Student: The target is a DUF1257 domain-containing protein from Pseudanabaenaceae.

Target sequence: MSHFSTLRTKITDAEVLKSSLRDLGITVNTEADVRGYNSQRIRADIVATLEGDYDLGWSRNADGSFDLIADLWGVAKKHNQTELINSINQKYAVNKALTEVKRPGLSNANVKLVLQ

Starting binder: DNDEFLEWLLKLAKKIVDILEEVMKKAKKAGGKKKVKVESEMTMVMPDPADPKAKKKIPVKVIVEQPPPVAKVTKEEFKDLQKKFAKVAKEMQ

Tutor: All structures and outcomes here are computed predictions about the interface, not measurements.

Student: What does F5Q+K84H+V88F do to the starting binder?

Tutor: It comes out behind in the prediction. The changes lie in the two helices, but neither design docks convincingly, so contacts cannot say why.

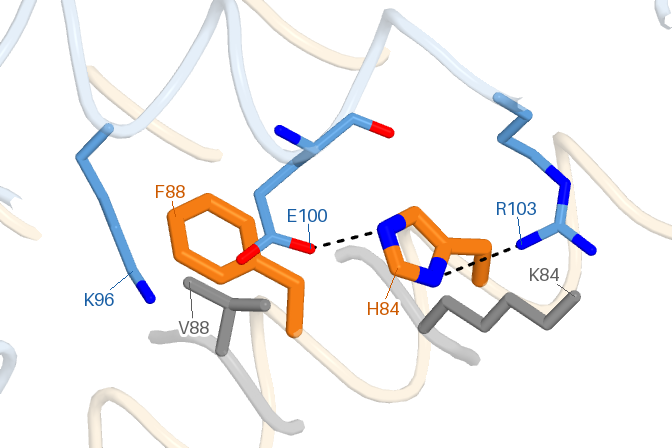
V88F and K84H near target K96, E100 and R103, with the old binder overlaid on the new pose, old side chains gray, new ones orange and target residues blue. Dashes in these pictures mark polar contacts in a single prediction; only those that persist from model to model count as bonds in the text.

Student: And F5L+V62E?

Tutor: This is computed to be unfavorable. Helix 1 loses an aromatic ring and strand 2 gains a charge, with no reliable placement to interpret.

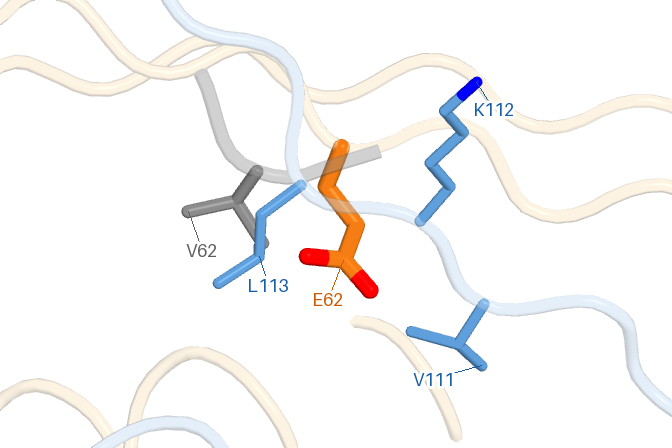
V62E beside target V111, K112 and L113.

Student: What about L20I+E65I?

Tutor: The prediction is essentially unchanged. With these isoleucines in helix 1 and strand 2, the binder's position remains uncertain, and neither is kept.

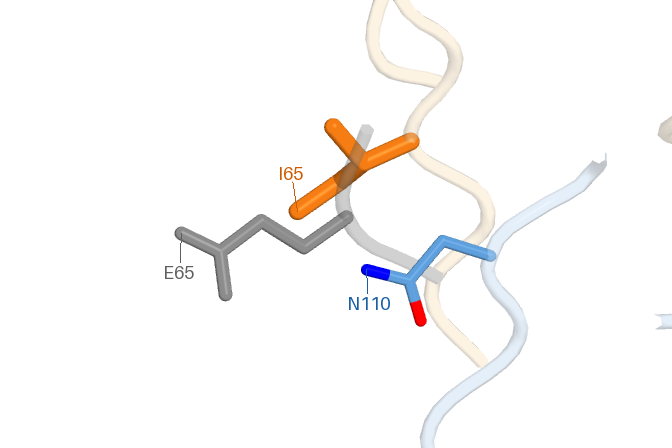
E65I with target N110.

Student: How does V60M+V88D fare?

Tutor: It is predicted to bind worse. Strand 2 gets a longer side chain and helix 2 an acidic one, but docking stays unresolved.

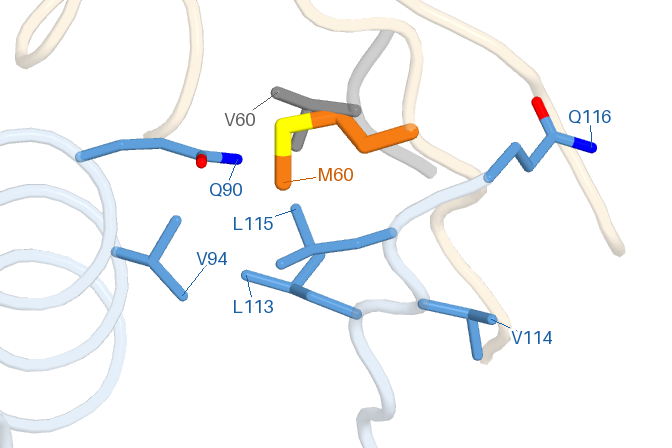
V60M near target L113 through Q116, with the old binder overlaid on the new pose.

Student: And I16F+V60F+M92L?

Tutor: It is less likely to bind, by the model. Rings in helix 1 and strand 2, plus leucine in helix 2, yield no trustworthy contacts.

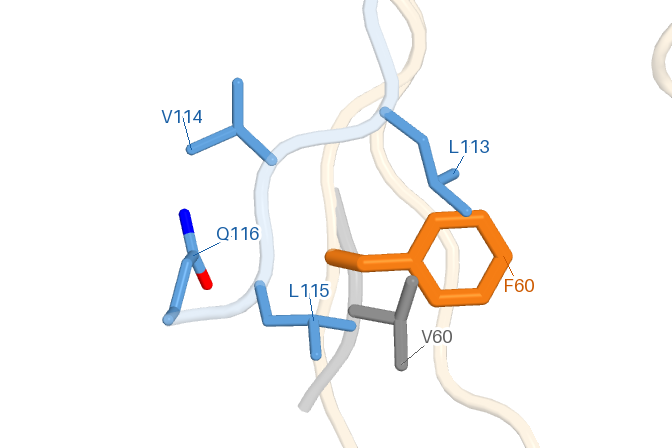
V60F beside target L113 through Q116.

Student: What happens with S40V+Q66F?

Tutor: It comes out far ahead in the prediction and becomes the baseline. The binder now has a well-defined placement, with its F66, in strand 2, against target A109. Its V40, in strand 1, makes no lasting target contact. A ring plausibly covers alanine's nonpolar surface better than glutamine, while valine may stabilize its own strand, but their contributions cannot be separated.

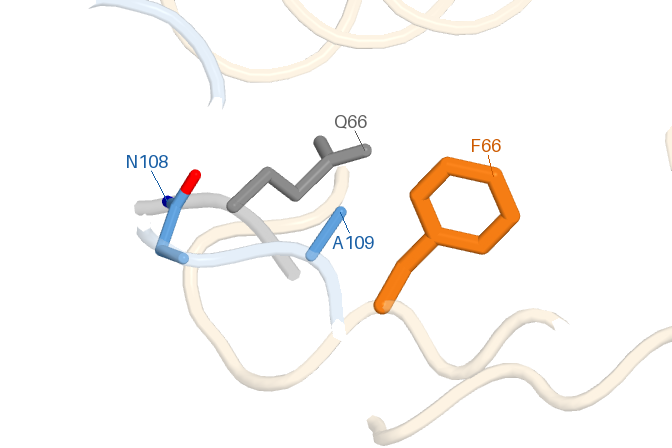
Q66F near target N108 and A109, with the old binder overlaid on the new pose.

Student: What does V17N+I58H do from there?

Tutor: It is predicted to bind far worse. In helix 1, binder V17 rests against target V101, R103 and L106. Asparagine keeps only V101 of these, while hydrogen bonding to the target's E100 backbone, probably a poor trade for nonpolar contact. Binder position 58 only grazes the target either way.

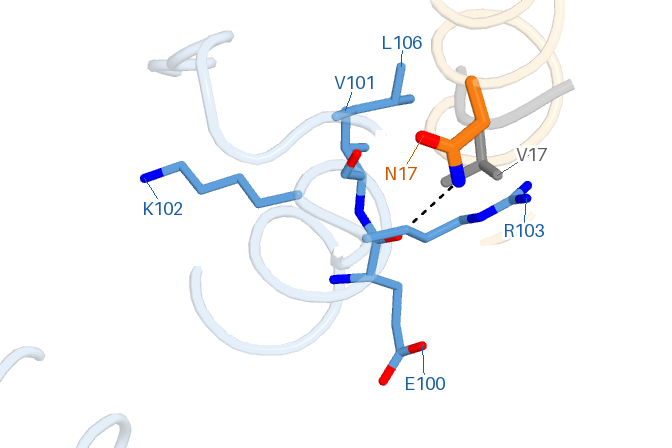
V17N among target E100, V101, R103 and L106.

Student: And M24N+P67D+E77F?

Tutor: This is computed to be strongly unfavorable. In the baseline, binder M24 brushes the target loop around L106, binder P67 touches target N108, and binder E77 has no stable partner. The variant no longer docks reliably, leaving the cause unclear.

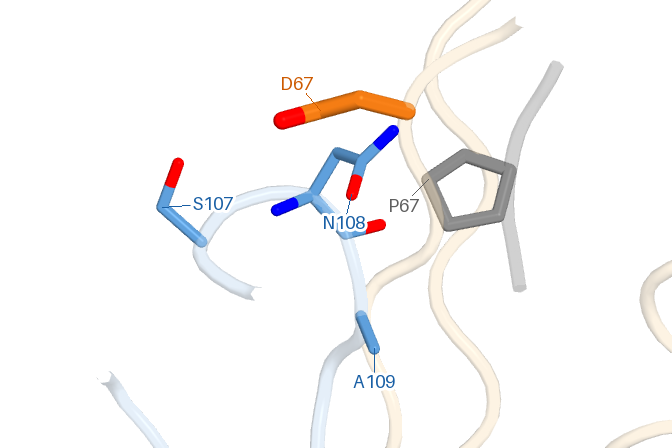
P67D near target S107, N108 and A109, with the variant overlaid on the earlier pose.

Student: How about N2T+L10N+V64Y?

Tutor: It falls far behind in the prediction. Binder N2 hydrogen bonds to target N86 in the baseline, while binder L10 and V64 lie against target K96 and V111, respectively. Afterward, the placement is uncertain. Tyrosine may be too bulky for valine's spot, though any of the changes could be responsible.

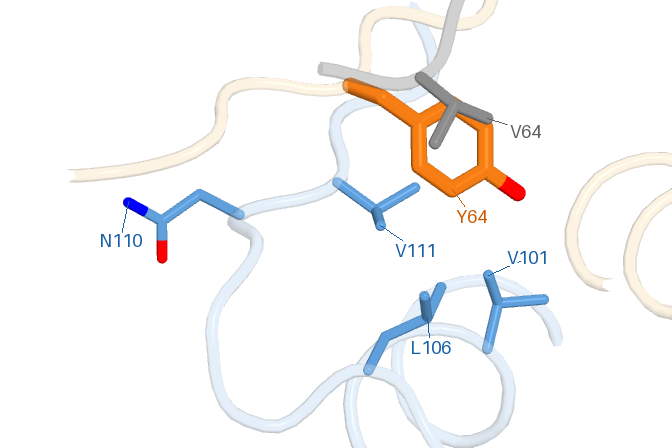
V64Y with target V101, L106, N110 and V111.

Student: What about P49E+P67D?

Tutor: It is predicted to bind better, and both loop changes carry forward. Where binder P67 merely touched target N108, D67 forms a backbone-to-backbone hydrogen bond with it. Proline lacks an amide hydrogen and restricts the chain, so replacing it may extend the strand pairing. Binder position 49 has no consistent contact here, and binder V17 loses touch with target L106.

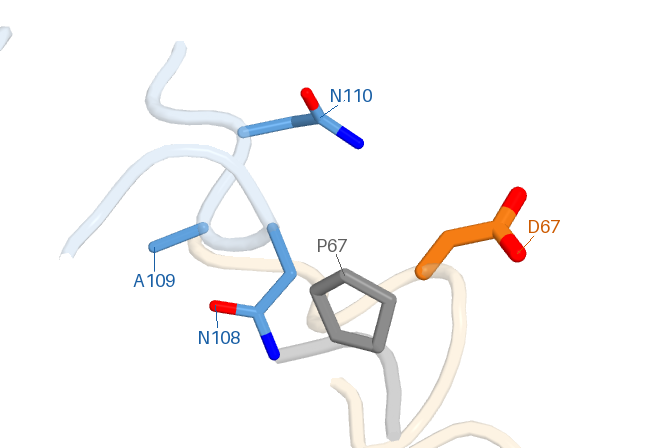
P67D beside target N108, A109 and N110.

Student: And M24N+K72I+K75P?

Tutor: This comes out ahead in the prediction and becomes the baseline. Binder N24, in helix 1, keeps methionine's contact with target L106 and adds a hydrogen bond to the target's G105 backbone. Binder D67 also gains hydrogen bonds to target N108 and N110. The amide seems to suit this loop, although I72 and P75, lacking steady target contacts, could help indirectly. Both M24N and P67D are now retained, so their earlier setback may reflect E77F or the different background.

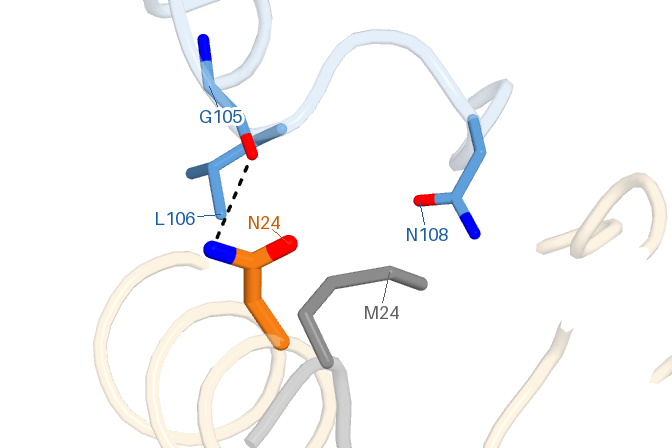
M24N with target G105, L106 and N108.

Student: What does L9R+F66N do?

Tutor: The variant is much less likely to bind, by the model. Binder L9 sits against A93 and V94 on the target helix, and binder F66 covers target A109. With charged and polar replacements, dependable docking disappears, suggesting that one or both sites need hydrophobic partners.

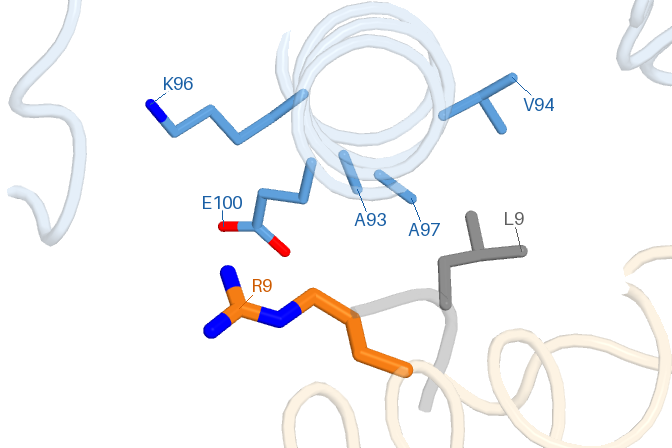
L9R near target A93, V94 and A97.

Student: And L10M+L20H+I63F?

Tutor: It is computed to be highly unfavorable. The binder shifts, and its residue 10 moves from target K96 to A97, E100 and V101. Its H20 only skims target L106 and A109, which leucine covered. Its F63 touches target V114, replacing a backbone pairing with target K112, and its N2 loses the bond to target N86. A new salt bridge from binder D18 to target R103 apparently cannot compensate.

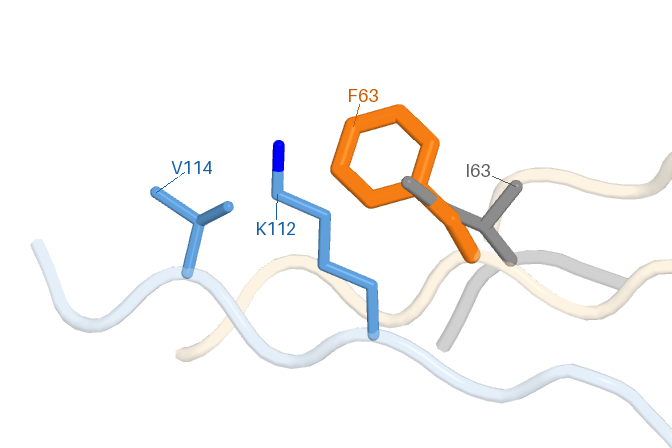
I63F near target K112 and V114, with the old binder overlaid on the new pose.

Student: How does N24L+E65K fare?

Tutor: It is predicted to bind far worse. Leucine still touches target L106, but its side chain cannot hydrogen bond to target G105, and binder D67 loses its added bonds to target N108 and N110. Binder K65 retains the backbone pairing with target N110, so its contacts reveal no cost of reversing the charge.

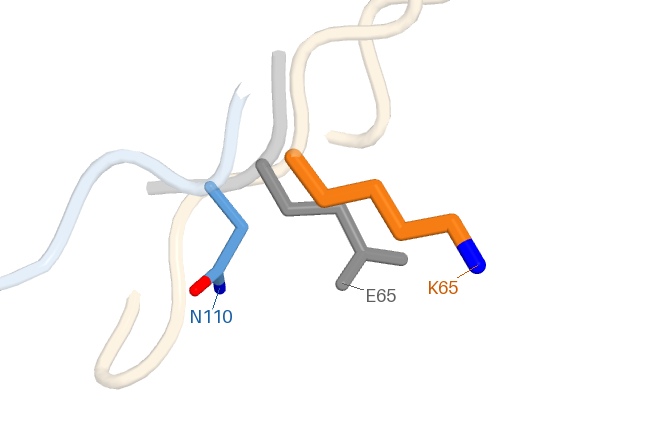
E65K beside target N110.

Student: What about N2L+E65I?

Tutor: The prediction puts it far behind. Binder L2 touches target K10, N89 and Y92 but gives up the hydrogen bond to target N86, and binder F5 loses target A93 and V94. Binder I65 keeps its backbone pairing. The start of helix 1 may be seated less well, though losing glutamate could also matter.

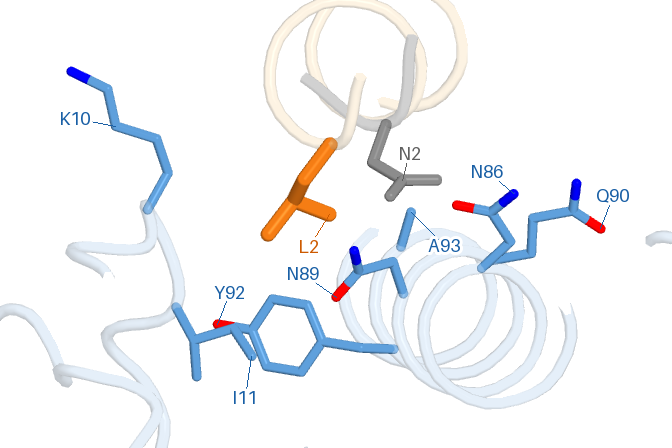
N2L among target K10, N86, N89 and Y92.

Student: And N24M+V62I?

Tutor: It is less likely to bind, by the model. Either residue at binder position 62 touches target L113. Methionine reaches target L106 and N108, but the bond to target G105 disappears, along with binder D67's added bonds. That again suggests asparagine helps organize this end of the interface.

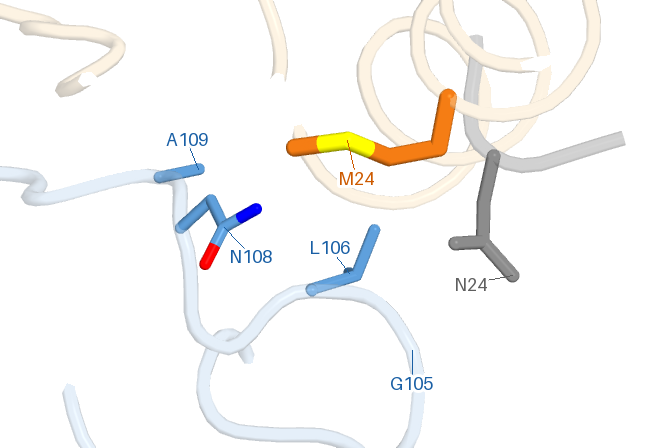
N24M with target G105, L106, N108 and A109.

Student: What happens with E7R+N24L?

Tutor: It is computed to be unfavorable. In helix 1, binder E7 forms a salt bridge with target K10, which the positive arginine cannot replace. Leucine again forfeits the bond to target G105. Either loss could explain the decline, despite some new nonpolar contacts.

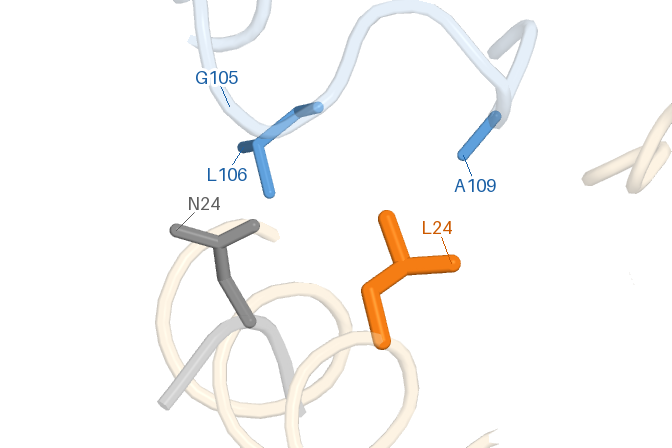
N24L beside target G105, L106 and A109.

Student: Which design is best overall?

Tutor: The one carrying S40V+Q66F, P49E+P67D and M24N+K72I+K75P, which is predicted to bind far better than the start.

Final binder: DNDEFLEWLLKLAKKIVDILEEVNKKAKKAGGKKKVKVEVEMTMVMPDEADPKAKKKIPVKVIVEFDPPVAIVTPEEFKDLQKKFAKVAKEMQ

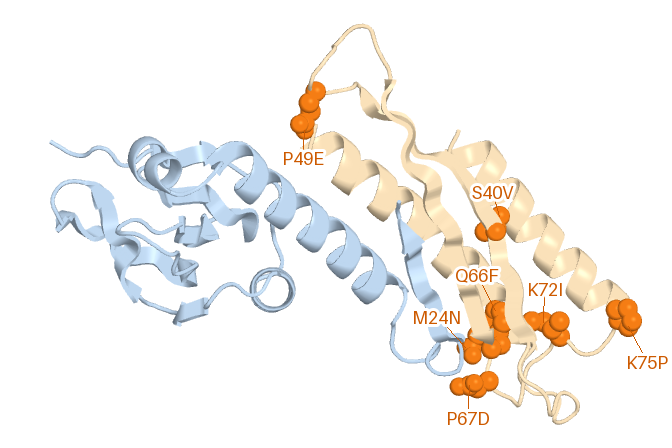
The final complex, with the target pale blue, the binder pale orange and side chains that differ from the start as orange spheres.

Student: So what does this target want from a binder?

Tutor: The predictions favor a paired strand beside a largely hydrophobic helix face. Binder residues 59, 61, 63, 65 and 67 make backbone hydrogen bonds along the target from Q116 to N108, while nonpolar binder I58, V62, V64 and F66 meet target L115, L113, V111 and A109. On helix 1, binder F5, L9, V17 and L20 cover target A93, V94, V101 and L106.

At the ends, the model prefers polar partners: binder N2 for target N86, which binder E49 also bonds to in the final design; acidic E7 for target K10; N24 for the target's G105 backbone; and D67 for target N108 and N110.

The predictions argue against polar replacements on the hydrophobic face, nonpolar ones at binder positions 2 and 24, and giving up binder E7 or E65. Since every variant combines changes, each single-position preference remains an inference.